Side-chain changes in a minibinder against a Nudix hydrolase domain-containing protein

Target sequence: MASPGSQRKAFSVAIFARHQARVLLIHHHRLKTWLPVGGELEEGETPLQAAHRELREETGLSGKFVESQSSVHGTPNGFIGYEEHAAGSKGLHMNFCFLADVDTDVIKPNEEFSNIRWVSSSTEIEDAPLNVKQILSKIL

Starting 78-residue binder: DDDDDDDAKFIAAIVFILFEELFEAYGQGKISKEDFENAAEYLADILRKNAKPIYFRDENGNEYFSFFLFDDDDYDDQ

Predicted starting complex, target first:
Amino acid sequence: MASPGSQRKAFSVAIFARHQARVLLIHHHRLKTWLPVGGELEEGETPLQAAHRELREETGLSGKFVESQSSVHGTPNGFIGYEEHAAGSKGLHMNFCFLADVDTDVIKPNEEFSNIRWVSSSTEIEDAPLNVKQILSKIL
Amino acid sequence: DDDDDDDAKFIAAIVFILFEELFEAYGQGKISKEDFENAAEYLADILRKNAKPIYFRDENGNEYFSFFLFDDDDYDDQ
Repeated sequence: MASPGSQRKAFSVAIFARHQARVLLIHHHRLKTWLPVGGELEEGETPLQAAHRELREETGLSGKFVESQSSVHGTPNGFIGYEEHAAGSKGLHMNFCFLADVDTDVIKPNEEFSNIRWVSSSTEIEDAPLNVKQILSKIL
Repeated sequence: DDDDDDDAKFIAAIVFILFEELFEAYGQGKISKEDFENAAEYLADILRKNAKPIYFRDENGNEYFSFFLFDDDDYDDQ
């Protein structure tokens, strides 16, 4: 007898796109905070596949996902973190974070974001979440 | 004191590999949604307990955890 699922879970990705010691952040109009590019996984994708797709869809960029410095052979390039948060009626969001080096800072306009910014230091942005600032301090 | 940090990065790297394999198997129809969800929760729990999570809060006051895979040698740290 199968137990019904009592929690909804959604997987998503976030990508820190880096160009010449600057990282792309977007300002979410509703959240009023600076976040990396990202989105939910589509059916059939792995997190790494979704990260490549979201980066291309949101910015037009293709990135070289940074080689992991872990001692474990086979670690997927670009993985730099993981986060979970409750999304109200959408359930639990399980978010995989990636770092990708890109070869240009020229991106397509995106009407869904209120602003974009390429930052060169974690101290440039006061209204970003703590984990975003901590990542910036490690990758810049 | 650096041994705990290296252990956390090692565990996280293994869990990331397992997540990629898990998602691939699910996308290929090799496991049920229920088995996928149970396995994903198990992997996430390993991260929560072993990867030195960092917590942050969104605009609604909800708390989340995160962790990072960074080698101290990868970046200049003045």

All structures and binding effects here are computed estimates, and only experiments could confirm them.

1. Would you expect the binder changes I17Q, F19L and E59F to destabilise the complex? Yes, it is likely much less stable than with the template, meaning the best design so far, here the starting binder. In the template's first helix, I17 packs against target G74 and T75 and F19 against target F96, while loop residue E59 has no steady partner. The mutant cannot be placed on the target with confidence. Losing hydrophobic surface from the helix may matter, but no single change can be blamed.

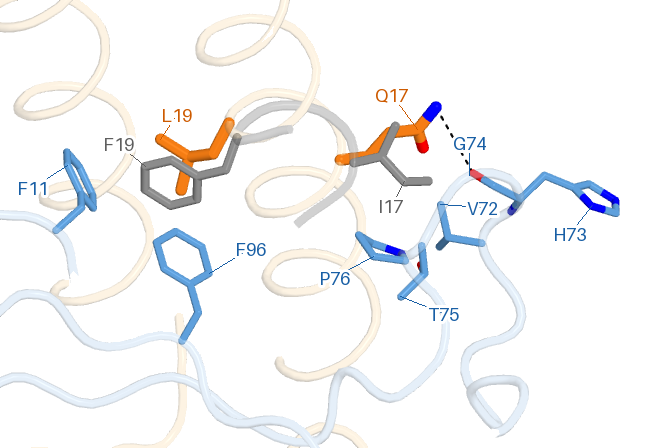
I17Q and F19L near target G74, T75 and F96, with old side chains in gray, new ones in orange and target residues in blue. Only one of the repeated predictions is pictured each time, with dashes for its possible hydrogen bonds; a bond that most other predictions lack is treated as absent in the text.

2. Any binding penalty from F68Y? None is predicted, and no bonus either, so the template stays. On the binder's second strand, F68 rests against target Q134 and I135. Tyrosine keeps I135 but exchanges Q134 for packing and a hydrogen bond with target E83. The hydroxyl finds a partner, yet the trade seems even.

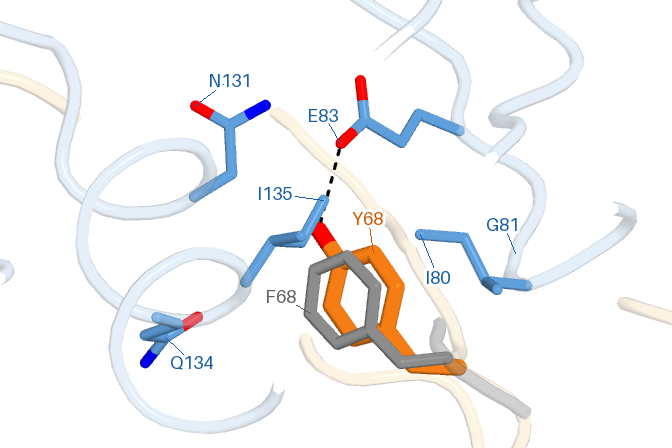
F68Y with target E83, Q134 and I135.

3. Is binding preserved in the Y75F mutant? Yes, it is predicted to be essentially preserved, and the template is unchanged. This binder loop residue lies against target K138 as either tyrosine or phenylalanine, suggesting that the hydroxyl adds little. Binder Y64 also picks up target L92, without evident benefit.

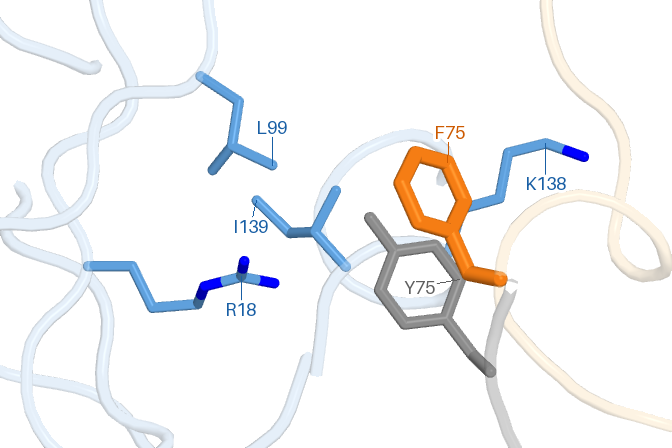
Y75F with target K138 and I139.

4. Does F65Y make a better or a worse binder? A better one, by prediction, and it becomes the template. F65, on the second strand, packs against target Y82 and E84 and pairs its backbone with E84. Tyrosine keeps the backbone hydrogen bond but loses that packing. The first helix also adjusts: binder F16 trades target Y82 for F98, I17 trades target T75 for P76, and A13 leaves target V72. These contacts offer no clear explanation for the gain.

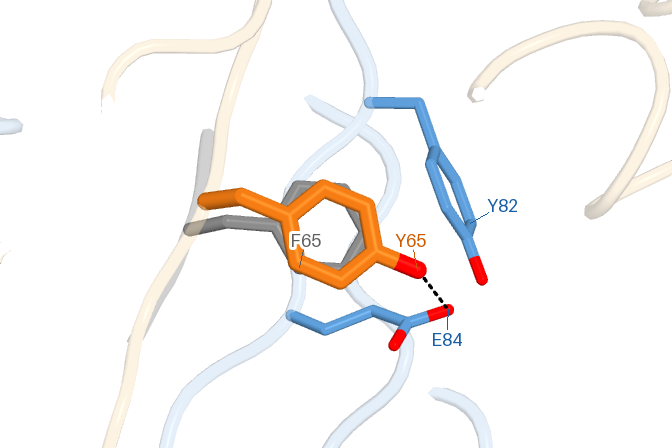
F65Y with target Y82 and E84.

5. Do F16Y and I54Q disrupt association with the target? No, the modelled association is about the same, so neither is kept. Binder F16 sits in the first helix among target P76, F79, F96 and F98. Tyrosine leaves F96 but keeps the others and hydrogen-bonds to target N77. On the first strand, Q54 replaces isoleucine's packing against target Q134 with a hydrogen bond. The polar gains may offset the lost packing.

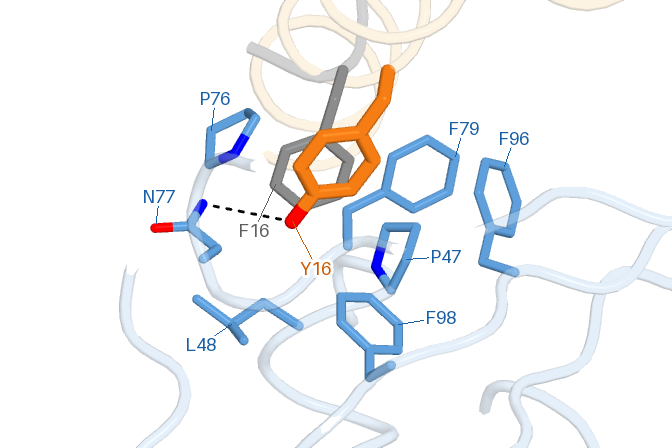
F16Y with target P76, N77, F79, F96 and F98.

6. Would the mutant with F16Q, F23K and I54T be a stronger or a weaker candidate for binding? Far weaker, the prediction suggests, and it is dropped. Binder F23, further along the first helix, normally fits among target F11, L41, T46, P47 and F96. Lysine brings a charge to that largely hydrophobic pocket, while glutamine removes the ring at 16 and threonine shortens the side chain facing target Q134. No reliable complex emerges. Burying a charge could be costly, though its share is unknown.

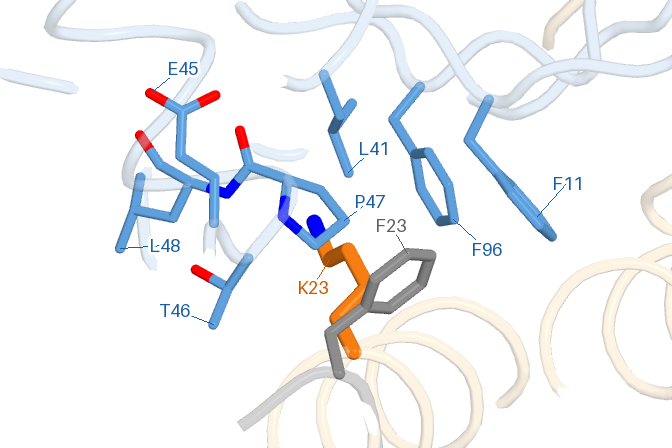
F23K, laid onto the template's pose, with target F11, L41, T46, P47 and F96.

7. Would you expect F16W and D72Q to destabilise the complex? Yes, a large loss of stability is likely, and the template stands. Binder W16 keeps phenylalanine's partners and reaches target P47 too, but the binder shifts, with E20 losing its packing on target L48 and L69 on target I80. In the binder's tail, D72's salt bridge to target K138 gives way to a backbone hydrogen bond from Q72. Crowding by tryptophan, the lost charge pair, or both could be responsible.

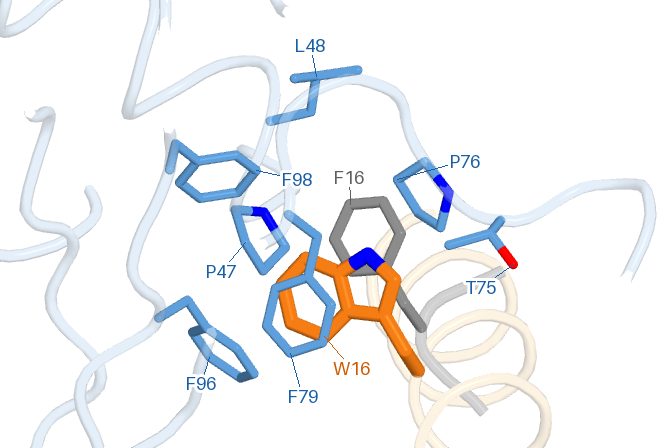
F16W with target P47, P76, F79, F96 and F98.

8. Any binding penalty from F23M and A44V? Yes, a heavy one is predicted, so both are discarded. Binder M23 still meets target F11, L41, T46 and P47, but misses F96. In the second helix, V44 only grazes target Y82, E84 and M94, little more than alanine did. Binder E20 also loses its packing on target L48. A flexible methionine may fill the pocket less well than a flat ring, although valine's effect is not separated.

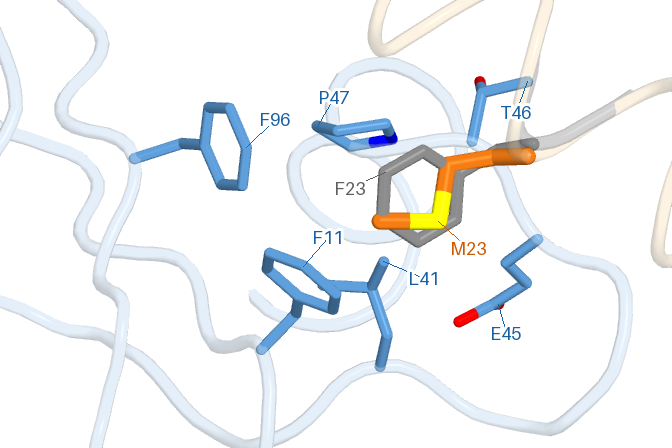
F23M with target F11, L41, T46, P47 and F96.

9. Is binding preserved with L69M, D71E and D73M? Yes, essentially preserved in the prediction, and the template remains. All lie in the binder's tail. Like leucine, M69 packs against target T75, F79 and I80 and makes a backbone hydrogen bond with I80. E71 stays at the fringe of target K138, while M73 gains packing on target Q134 and K138 as binder I54 loses Q134. Methionine seems a fair substitute for leucine here.

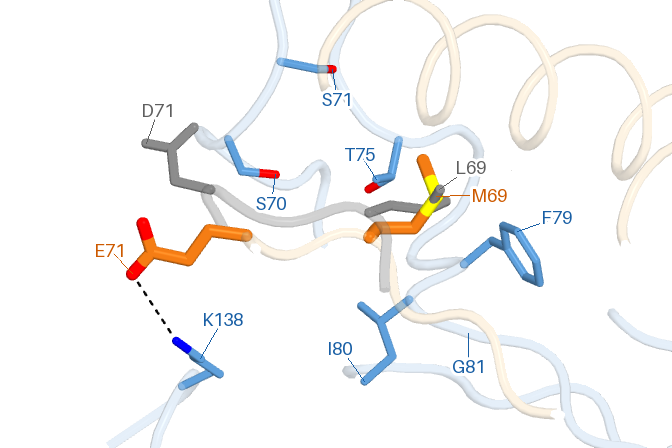
L69M and D71E with target T75, F79, I80 and K138.

10. Do F16V, F23I and Y64T make a better or a worse binder? A much worse one, as computed, and none is carried forward. Binder V16 retains only target F79 and F96, and I23 only target L41 and P47. On the second strand, T64 meets target E84 and H85 where tyrosine met H85 and A86. Binder E20 loses its hydrogen bonds to target T46 and the L48 backbone. An underfilled pocket at 23 and that lost polar anchor are plausible causes.

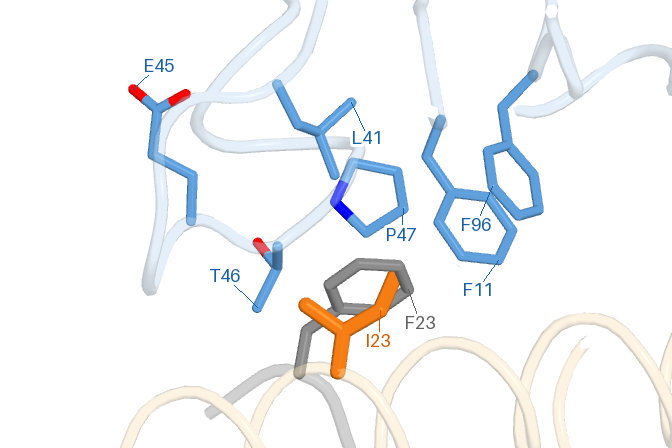
F23I with target F11, L41, T46, P47 and F96.

11. Do A12D and L69F disrupt association? Yes, association is predicted to suffer, so the template holds. In the first helix, A12 brushes target F79, whereas aspartate finds no steady partner. Binder F69 moves to target G81 and Y82, giving up leucine's packing and its backbone hydrogen bond with target I80. The ring may fit poorly at the end of the paired strands, and a charge may be unwelcome near F79.

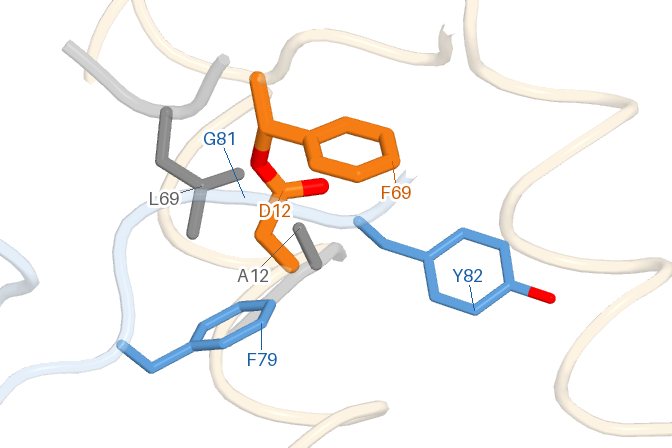
L69F and A12D with target F79, G81 and Y82, the template laid onto the mutant's pose.

12. Would F10L, F23Y and L69S give a stronger or a weaker candidate? Much weaker, it seems from the prediction, and the mutant is set aside. Binder position 10, early in the first helix, stays marginal, moving from target H73 to V72. Y23 keeps all of phenylalanine's partners but brings a hydroxyl into their hydrophobic surroundings. Binder S69 loses leucine's packing and backbone bond with target I80. That is the clearest loss, so tyrosine cannot be assigned the blame alone.

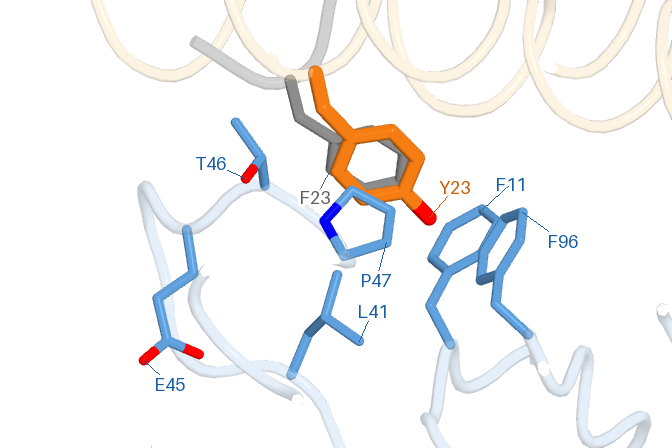
F23Y with target F11, L41, T46, P47 and F96.

13. Would you expect F23M and S66A to destabilise the complex? Yes, it is likely destabilised severely, and both changes are rejected. On the second strand, A66 packs against target E83, which serine only skimmed. The binder shifts: M23 leaves target F11, L41 and T46 to lie against P47, F79 and F96, and binder E20 loses its hydrogen bond to T46. Methionine at 23 has now fared badly with different companions, which points toward the missing ring.

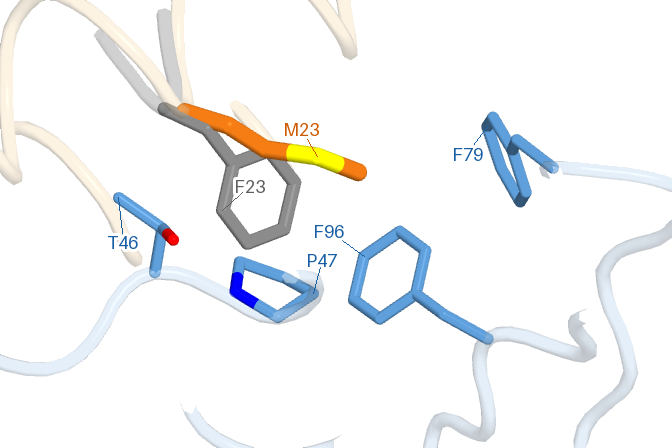
F23M with target T46, P47, F79 and F96, the template laid onto the mutant's pose.

14. Any binding penalty from F16H and L47W? Yes, the computed penalty is large, leaving the template in place. Of phenylalanine's partners, binder H16 keeps only target F79. In the second helix, W47 retains leucine's contact with target Y82 and extends to target F79 and F96. Histidine may be too polar for this patch, or tryptophan too bulky.

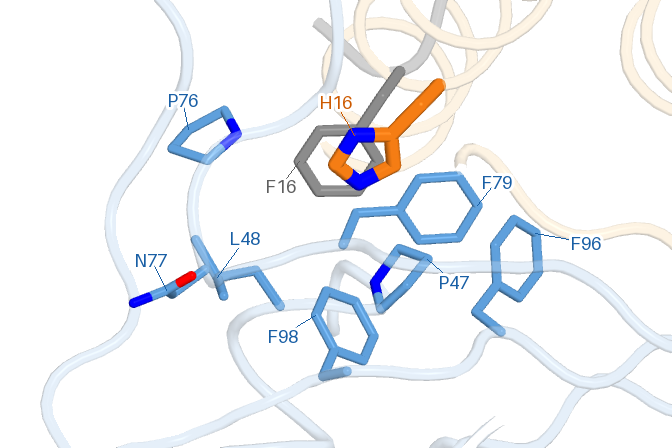
F16H with target P76, F79, F96 and F98.

15. Is binding preserved with A12L, F16A and E59K? Preserved and improved, according to the prediction, and all enter the template. Binder A16 keeps target P76 and F79 but gives up F96 and F98. One helical turn away, L12 packs against F79, which alanine scarcely reached. Binder K59 gains a hydrogen bond to the backbone of target L31, while A13, I17 and F19 pick up target V72, T75 and M94, respectively. Moving bulk from 16 to 12 may seat the helix better, though the credit cannot be divided. A ring at 16 is evidently dispensable in this combination.

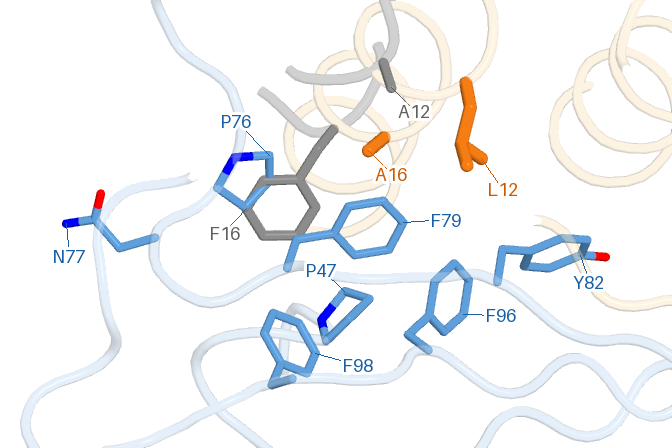
F16A and A12L with target P76, F79, F96 and F98.

16. Does I17H make a better or a worse binder? Neither; it is predicted to stay comparable, so isoleucine remains. Binder I17 packs against the target loop at G74 and T75. Histidine loses T75 but keeps G74 and hydrogen-bonds to its backbone, while binder I14 reaches target V72. Accessible backbone apparently lets this loop accept a polar neighbour.

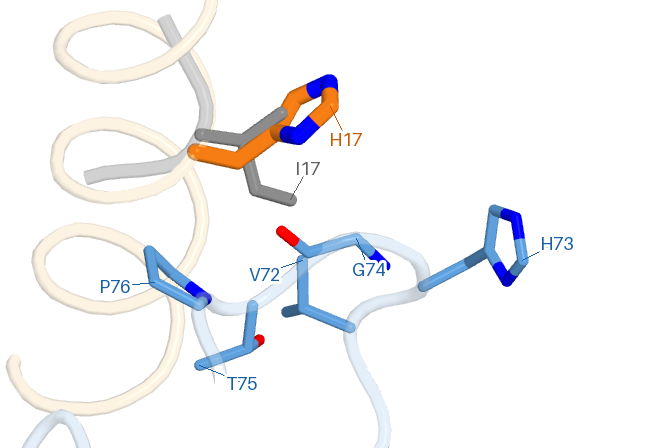
I17H with target V72, G74 and T75.

17. Do A40M and F56Y disrupt association? No, association is predicted to improve, and this mutant becomes the template. In the second helix, A40 touches target F11, whereas the longer methionine reaches target M94. On the first strand, Y56 keeps target L130 but leaves P129. Binder F19 gains target Y82, E20 gains target P47 and Y65 regains packing on target E84, although binder E41 loses its salt bridge to target K9. Better hydrophobic packing may outweigh that loss, but neither change is tested alone.

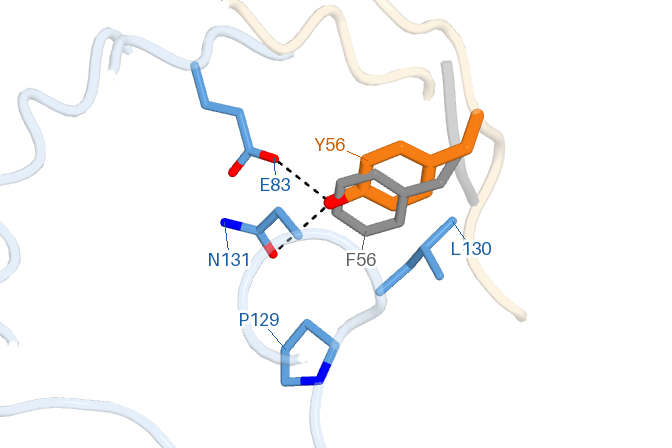
F56Y with target P129 and L130.

18. Would E20V and F23W give a stronger or a weaker candidate? Far weaker, it seems from the model, so neither is adopted. Binder E20 hydrogen-bonds to target T46 and the L48 backbone and packs against target P47, L48 and P76. Valine keeps only P76. Binder W23 retains phenylalanine's partners and adds packing and a hydrogen bond to the backbone of target E45. The lost glutamate bonds are the visible cost, though tryptophan could also strain the pocket.

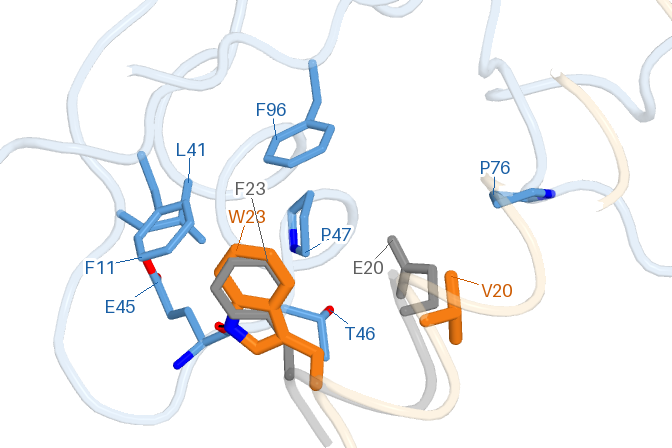
F23W and E20V with target F11, E45, T46, P47, P76 and F96.

19. Would you expect D1S and F10K to destabilise the complex? No, stability likely stays the same, and the template is retained. Binder residue 1 has no steady target contact in either form. K10 packs against target V72 as phenylalanine did, presumably using its hydrocarbon stem while its charge stays in water.

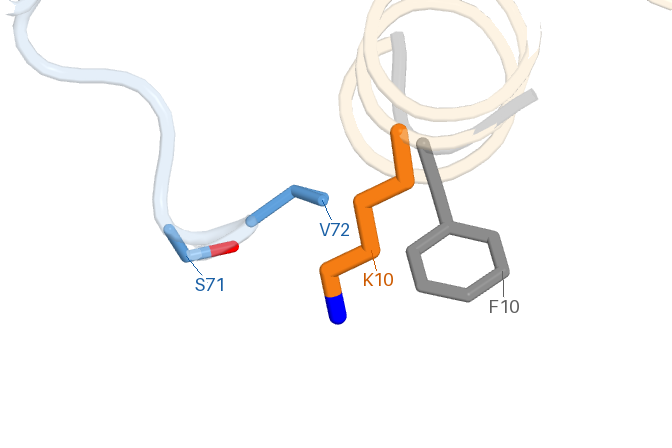
F10K with target S71 and V72.

The best design overall is mutant 17, which carries A12L, F16A, A40M, F56Y, E59K and F65Y. It is predicted to bind far better than the starting binder, with a confidently modelled interface.

Final binder: DDDDDDDAKFILAIVAILFEELFEAYGQGKISKEDFENAMEYLADILRKNAKPIYYRDKNGNEYYSFFLFDDDDYDDQ

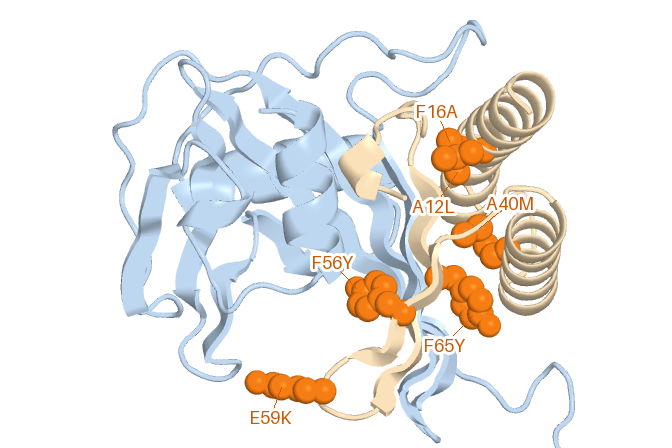
The final complex, with the target in pale blue, the binder in pale orange and side chains that differ from the start as orange spheres.

The predictions favor a binder that lays a largely hydrophobic helix on this target and pairs a strand alongside it. On the helix, they favor phenylalanine at binder 23, among target F11, L41, T46, P47 and F96, and glutamate at binder 20, bonding to target T46 and the L48 backbone. Every mutant replacing either is predicted to be far worse, though each also carries other changes. Binder L12 with A16 suits the patch around target F79, and binder F19 and M40 cover target M94.

On the strand and the loop after it, the predictions favor backbone hydrogen bonds from binder 65, 67 and 69 to target E84, Y82 and I80. Tyrosine is preferred to phenylalanine at 65, and leucine or methionine suits 69. Binder Y56 lies against target L130 and R48 forms a salt bridge with target E84, although their individual worth is untested. Binder positions 1, 10, 17, 68 and 75 accept at least some substitution.

The predictions argue against losing E20's hydrogen bonds or the backbone pairing at 69, and against replacing F23, even with another aromatic residue. They also counsel caution with aspartate at 12 and with glutamine, histidine, valine or tryptophan at 16, each seen only in combination. Extra contacts alone are a poor guide, since every tryptophan tried reaches more of the target in a mutant predicted to bind much less well.